User: The target is a DUF6705 domain-containing protein from Flavobacteriales.

Target sequence: MKKVILITTLFVACLCKAQTYTLRTTGVKFPKDSYVKDTNNELPEYEGTWKGTWGGKMIYLTFKKIKYYNWFLNDRAYYRDMLIGKFKVLDQNNKILFDNTNVSDNDARIKGFGFMKTGGKYLLGYIDEDICYMNGRITIYFTDNTKKKLQWDFYEGDNLITPDCRYYKAKEFPQPLPKSIVLTKQ

Starting nanobody, numbered sequentially along its chain: QVQLQESGGGLVQAGGSLRLSCAASGSILSIDSAGWYRQAPGKQRELVAHSNKKGRAFYADSVKGRFTISRDNAKNTVYLQMNSLKPEDTAVYYCNALVREPGPMHMVYWGQGTQVTVSS

Predicted starting complex, target first:
């Protein structure tokens, strides 16, 4: 009997079990209830409230680390450590323009994907049902070793301004998020 | 990476019919909304039809009653049935979709377009 056949069979069987993986694990179809974990404790450094100003507006952005369950993947659902973001935007007179700080964690408009392969940037997605599914990608990284200043870059995706959008006939489409600013930790 | 690919364009006589297909490929959890746009030479791209997340359809006035948007979510495919075609329907037709991807990202994707030519 060839030992190669036994080894091959055992290897295939081992791939079916739930396991813990690091945030940077790629090329793996995670078994159900696996955990993609922040084993290096990188995400807590981003947590807290961050403030920025642009164009006469002010944003308060809160990041929180959660253990997220991707229940929508059915038989392949798994846990992932990720950041979520919620924000409030004020005008120069402190009037609230946008506020999603009270939504549930599952409904957070900003959800993390993970660290990019190059440059050490953390990638997040934005989608906002209140603004006709305005969407885009966000990258964040610390500008220095104090970790009190955060470079924010928002790459706005294409807008779907269609007849079912409340802004369809508006002269200007809302701009709730800055494109590129430095946020300061509060 | 998600890609959208249109097919079903071509040359057709006025009064004829065509069915356009837009197939989405890649890592897709769902198509949340989709639409068809067209661009004739020298004109801006215009909305032709849109199907929202609830499946409600919206149409440009110029195509109402002649065109029907539909989706097959199992195949990740969006259709445009075009009946009673007129020469003024001649254009490049583009599909787009708001796609839910793994890693809780939603992104809008566009196809490369398919030519529709309606002769008199």
């Amino acid at each position: 009997m060839k030992k190669v056949i036994l080894i091959t069979t055992l290897f295939v069987a081992c791939l079916c079990k739930a396991q813990t993986y690091t945030l940077r694990t790629t090329g793996v179809k995670f078994p159900k209830d696996s955990y993609v974990k922040d084993t290096n404790n990188e995400l807590p450094e981003y947590e807290g409230t961050w403030k920025g100003t642009w164009g006469g507006k002010m944003i308060y952005l809160t990041f929180k680390k959660i253990k997220y369950y991707n229940w929508f993947l059915n038989d392949r659902a798994y846990y992932r450590d990720m950041l979520i973001g919620k924000f409030k935007v004020l005008d120069q007179n402190n009037k609230i323009l946008f506020d999603n700080t009270n939504v549930s964690d599952n409904d957070a408009r900003i959800k993390g994907f993970g660290f990019m392969k190059t440059g050490g940037k953390y990638l997040l997605g934005y989608i906002d049902e209140d603004i006709c599914y305005m969407n885009g990608r966000i990258t964040i990284y610390f500008t220095d070793n104090t970790k009190k200043k955060l470079q924010w870059d928002f790459y706005e995706g294409d807008n779907l301004i269609t007849p079912d959008c409340r802004y369809y006939k508006a002269k200007e489409f809302p701009q709730p998020l800055p494109k590129s600013i430095v946020l300061t930790k509060q | 990476q998600v890609q959208l690919q249109e097919s079903g364009g071509g040359l057709v006589q006025a009064g004829g019919s065509l069915r356009l297909s837009c197939a989405a490929s890649g890592s897709i959890l769902s198509i949340d909304s989709a639409g068809w746009y067209r661009q004739a030479p020298g004109k801006q791209r215009e909305l032709v039809a849109h199907s929202n997340k609830k499946g409600r359809a919206f149409y440009a006035d110029s195509v109402k009653g002649r065109f029907t948007i539909s989706r097959d979510n199992a195949k990740n495919t969006v259709y445009l049935q075009m009946n009673s075609l007129k020469p003024e329907d001649t254009a490049v037709y583009y599909c787009n979709a708001l796609v839910r991807e793994p890693g809780p990202m939603h992104m809008v994707y566009w196809g490369q377009g398919t030519q529709v030519t309606v002769s008199s």

All structures and binding outcomes here are computed predictions, not measurements.

Is the nanobody predicted to hold the target more tightly with Leu98 to Tyr?

Expert: Seemingly not; its predicted grip loosens greatly. Leu98, in CDR3, rests against target Ile127 and Tyr133, whereas with tyrosine the binder has no reliably modelled placement. The larger, hydroxyl-bearing ring may not fit there.

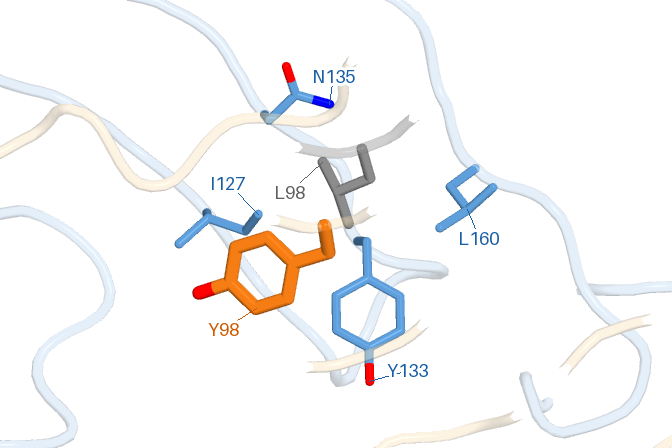
Binder Leu98 to Tyr, with the old side chain gray, the new one orange, and target Ile127, Tyr133, Asn135 and Leu160 blue. These views use one predicted model apiece and draw its polar contacts as dashes; the description keeps to bonds found in a majority of the models.

User: Relative to the parent, does Ile28 to Asp give a tighter or looser predicted binder?

Expert: Tighter, as modelled, so this becomes the parent. Ile28, in CDR1, has no consistent partner, but aspartate touches target Leu73 and forms a salt bridge with target Arg76. That charge pairing probably helps. Elsewhere, the binder's Gly103 backbone gains a hydrogen bond to target Tyr78, while its Pro104 leaves target Phe113.

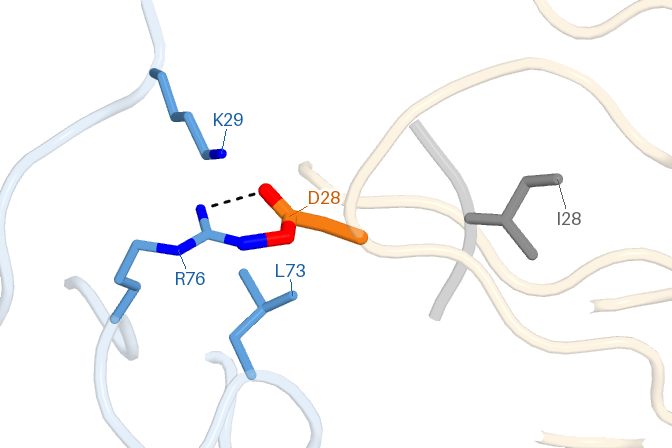
Binder Ile28 to Asp near target Lys29, Leu73 and Arg76, with the old binder laid onto the new pose.

User: Is predicted binding lost with Val108 to Phe?

Expert: Yes, it is predicted to decline. Valine at this CDR3 position lies against target Asn135 and Leu160. Phenylalanine keeps those contacts and reaches target Tyr133, but the binder's Gly103 hydrogen bond disappears as other contacts form. The ring may force an unfavorable rearrangement.

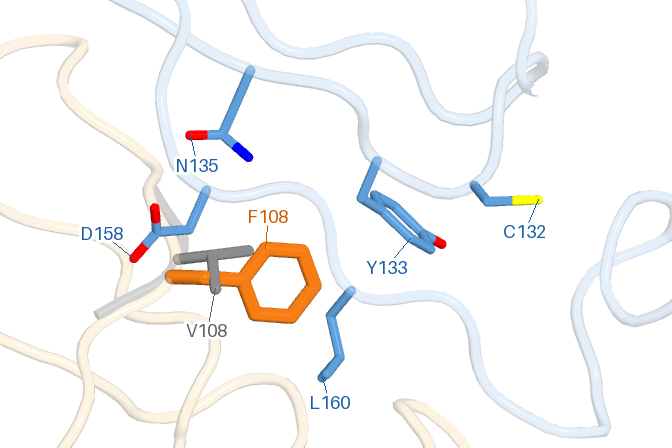
Binder Val108 to Phe beside target Tyr133, Asn135, Asp158 and Leu160.

User: Can Arg100 to Leu be regarded as beneficial for modelled engagement?

Expert: No, it is predicted to be strongly detrimental. Both side chains touch target Phe72 from CDR3, and the binder's Met105 even gains contact with target Arg137. The contacts do not explain the drop.

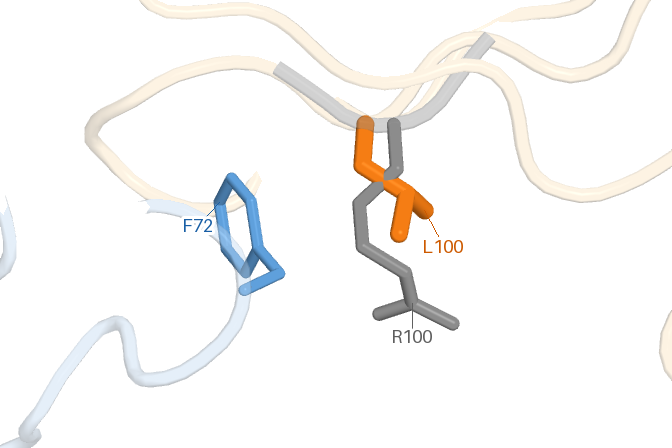
Binder Arg100 to Leu with target Phe72.

User: Is predicted binding diminished in the Phe58 to Arg variant?

Expert: Yes, sharply diminished in the prediction. Phe58, in CDR2, lies against target Pro163 and Asp164. Arginine makes a salt bridge with that aspartate but gives up the proline, and the binder's Gly103 hydrogen bond also goes. Aromatic rings stack well on proline, and a charge pair apparently cannot compensate.

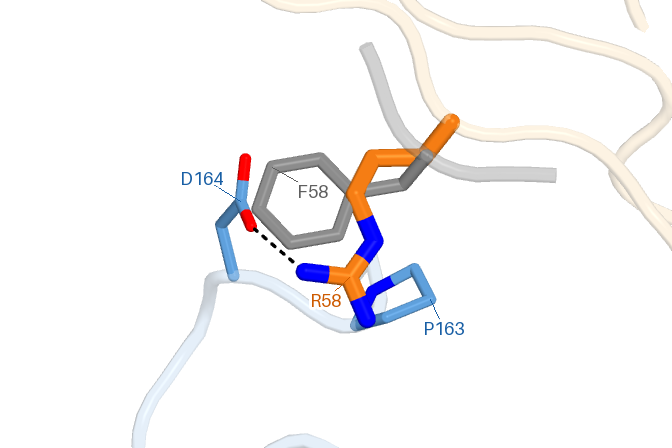
Binder Phe58 to Arg beside target Pro163 and Asp164.

User: Is Leu98 to Phe expected to make a better binder?

Expert: No, a worse one is expected. Phenylalanine keeps leucine's contacts with target Ile127 and Tyr133 and adds target Leu160. However, the binder's Met107 and Trp110 lose their packing against target Gly136 and Asp158, respectively. Together with the tyrosine trial, this suggests an aromatic ring is too bulky here.

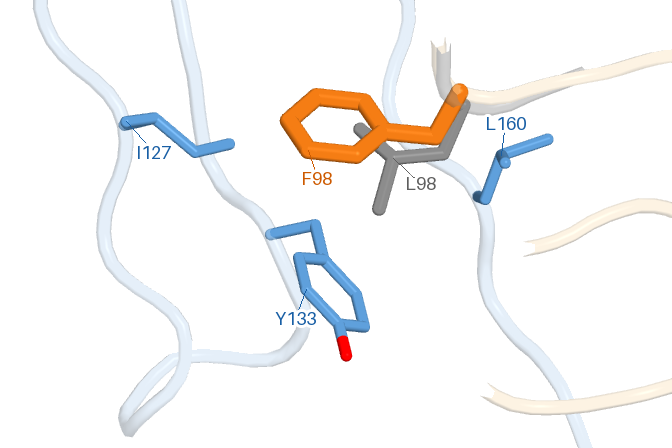
Binder Leu98 to Phe with target Ile127, Tyr133 and Leu160.

User: Does the modelled Met105 to Glu variant hold on more tightly?

Expert: Seemingly not; its predicted grip stays similar, and the parent keeps methionine. Met105, in CDR3, touches target Phe113 and Gly125. Glutamate finds other target partners: a hydrogen bond to Tyr68, packing against Phe72 and a salt bridge with Lys111. Contacts shift elsewhere too, and the gains and losses may cancel.

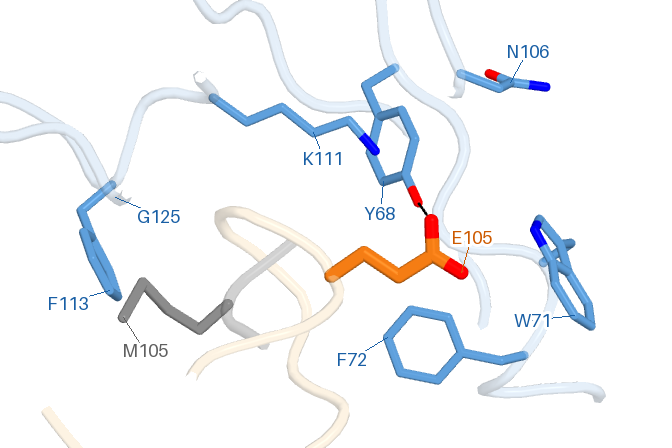
Binder Met105 to Glu among target Tyr68, Phe72, Lys111, Phe113 and Gly125.

User: Compared with the parent, is Arg100 to Tyr predicted to bind more tightly or loosely?

Expert: Far more loosely, by prediction. The parent's arginine meets target Phe72, but tyrosine yields no trustworthy arrangement of the complex. Since leucine also fares badly, arginine's charge or flexible reach may matter.

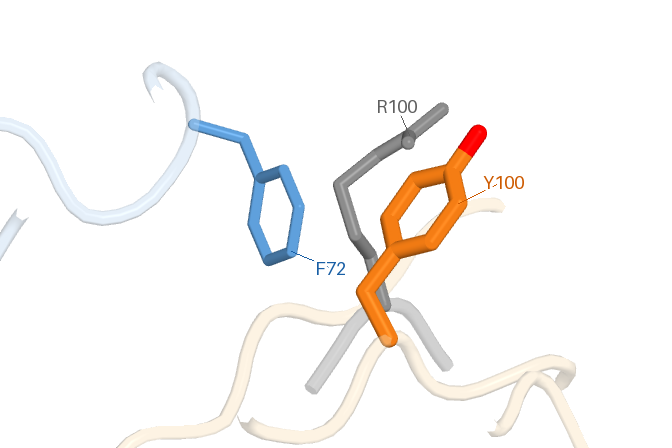
Binder Arg100 to Tyr with target Phe72.

User: Is computed binding lost with Asp28 to Lys?

Expert: Yes, computed binding declines. Lysine still touches target Leu73 but forms its salt bridge with target Asp75 instead of Arg76, and the binder's Gly103 hydrogen bond is lost. The pairing with the target's arginine seems the more useful one.

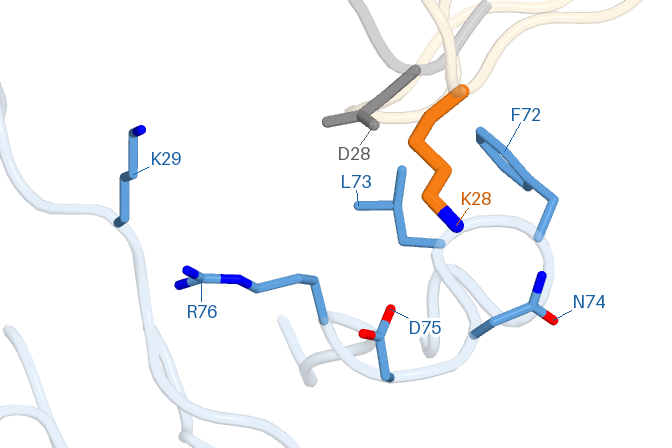
Binder Asp28 to Lys near target Leu73, Asp75 and Arg76.

User: Can Met107 to Leu be considered beneficial for predicted engagement?

Expert: Yes, it is predicted to be beneficial, and it joins Asp28 in the parent. Methionine at this CDR3 position contacts target Gly136 and Arg137; leucine keeps these and adds target Asn135. Its shorter, branched side chain may sit more snugly along this stretch.

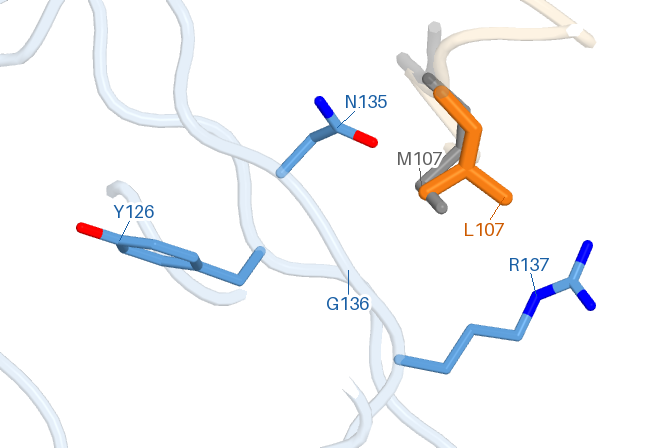
Binder Met107 to Leu beside target Asn135, Gly136 and Arg137.

User: Is modelled binding diminished with Val108 to Thr?

Expert: No; modelled binding is enhanced, and the edit is carried forward. In the current parent, valine lies against target Asn135, Asp158 and Leu160, with its backbone hydrogen-bonded to that asparagine. Threonine gives up the packing, keeps the backbone bond and adds a side-chain hydrogen bond to the same residue. A hydroxyl on a valine-sized side chain plausibly suits this polar partner.

Changes elsewhere may contribute. The binder's Tyr37 and Leu98 gain contact with target Leu160 and Ile127, respectively, and its Arg45 forms a salt bridge with target Asp158, although its Trp110 loses a hydrogen bond there.

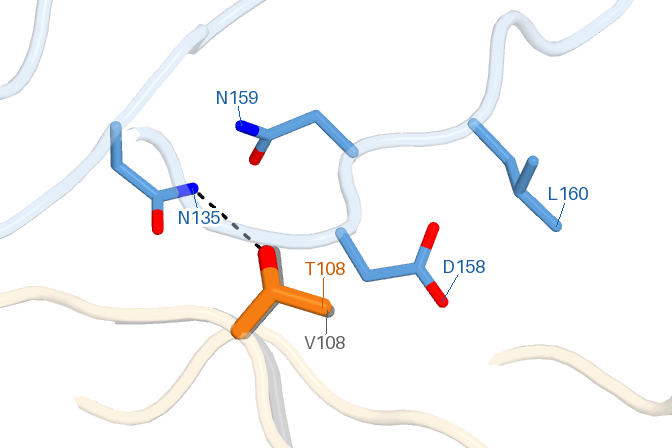
Binder Val108 to Thr with target Asn135, Asp158, Asn159 and Leu160.

User: Does Ser27 to Ile make a better predicted binder?

Expert: No, it is predicted to be about the same, so serine stays. Ser27, in CDR1, only grazes target Lys29, while isoleucine settles against target Gly27, Val28 and Lys29. Extra packing on this patch appears to add little.

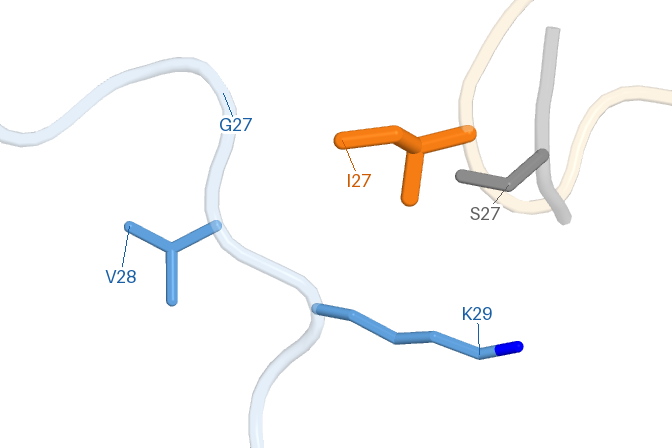
Binder Ser27 to Ile beside target Gly27, Val28 and Lys29.

User: Is the Asn52 to His variant expected to hold the target more tightly?

Expert: Seemingly not; its modelled grip loosens. Asn52, in CDR2, hydrogen-bonds to target Asp164, whereas histidine finds no lasting contact. The binder's Phe58 also leaves that aspartate, and its Arg45 salt bridge breaks. The asparagine may help seat the binder against this target loop.

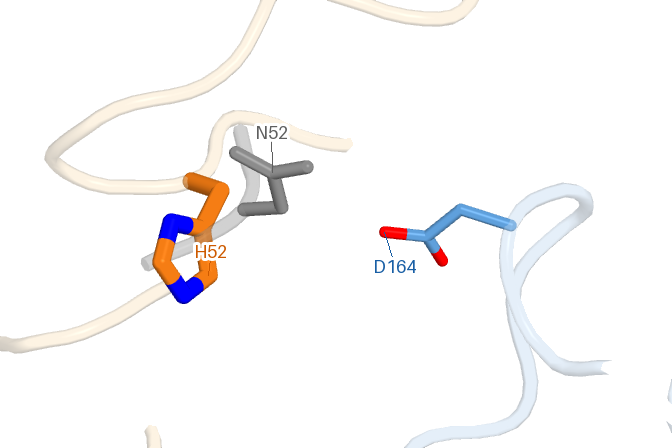
Binder Asn52 to His with target Asp164.

User: Relative to the parent, is the Pro102 to Asp variant a tighter or looser modelled binder?

Expert: Neither; predicted affinity roughly matches the parent, which keeps proline. Pro102, in CDR3, touches target Leu73 and Tyr78, and its backbone hydrogen-bonds to target Asn70. Aspartate retains only the tyrosine as a partner but adds a hydrogen bond to it. With the binder's Asp28 and Ser30 gaining contacts nearby, the trade looks even.

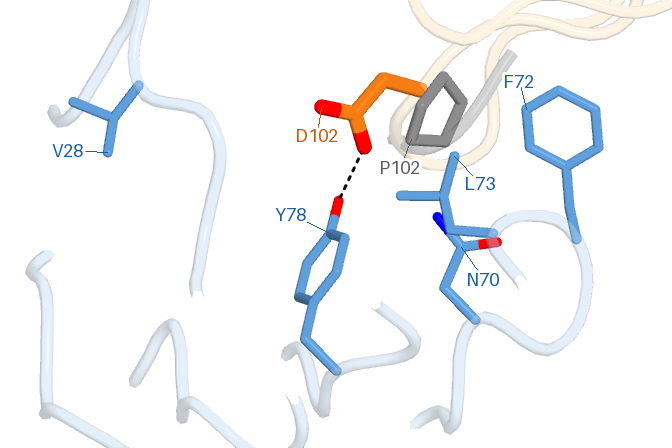
Binder Pro102 to Asp near target Asn70, Phe72, Leu73 and Tyr78.

User: Is predicted binding lost with Thr108 to Ile?

Expert: Yes, it is predicted to decline steeply. Isoleucine rests against target Asn135 and Leu160 but loses threonine's hydrogen bonds to that asparagine. The binder's Tyr37 contact and Arg45 salt bridge go too, although its Trp110 regains a hydrogen bond. This suggests that polar bonding is worth more here than hydrophobic bulk.

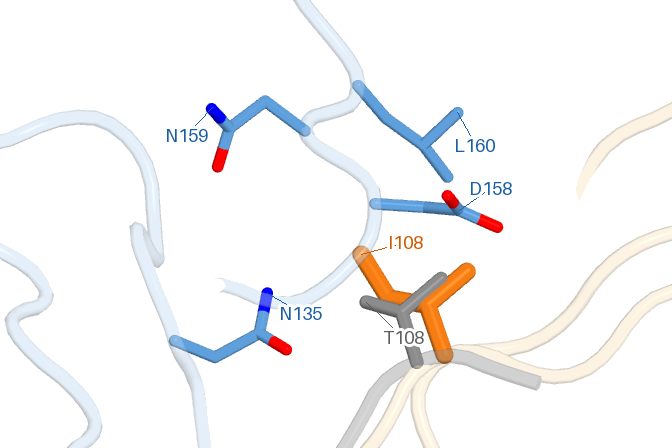
Binder Thr108 to Ile with target Asn135, Asp158, Asn159 and Leu160.

User: Which design comes out best, and what does this target want from a binder?

Expert: The best combines Ile28 to Asp, Met107 to Leu and Val108 to Thr. It is predicted to bind far better than the starting nanobody, with a confidently modelled interface.

Its sequence: QVQLQESGGGLVQAGGSLRLSCAASGSDLSIDSAGWYRQAPGKQRELVAHSNKKGRAFYADSVKGRFTISRDNAKNTVYLQMNSLKPEDTAVYYCNALVREPGPMHLTYWGQGTQVTVSS

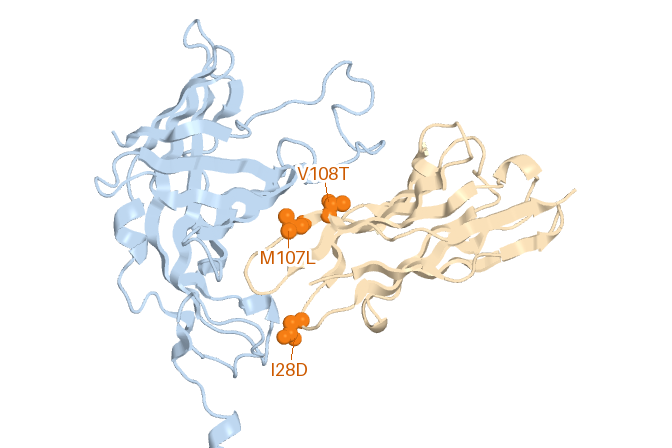
The whole final complex, with the target pale blue, the binder pale orange and side chains that differ from the start as orange spheres.

The predictions favor an acidic binder residue at 28 facing target Arg76, leucine at 107 along target Asn135 to Arg137, and a small hydrogen-bonding side chain at 108 for target Asn135. They also favor keeping the binder's aliphatic Leu98 against target Ile127 and Tyr133, and its Arg100 by target Phe72. Along the target loop from Asp158 to Asp164, they favor the binder's aromatic Phe58 and polar Asn52, accompanied by framework contacts from Tyr37, Arg45 and Trp110.

They disfavor aromatic rings at binder position 98, larger hydrophobic residues at 108, leucine or tyrosine at 100, histidine at 52, and positive charge at 28 or 58. The edits tried at 27, 102 and 105 make little predicted difference, so a new contact alone is no assurance of a better design.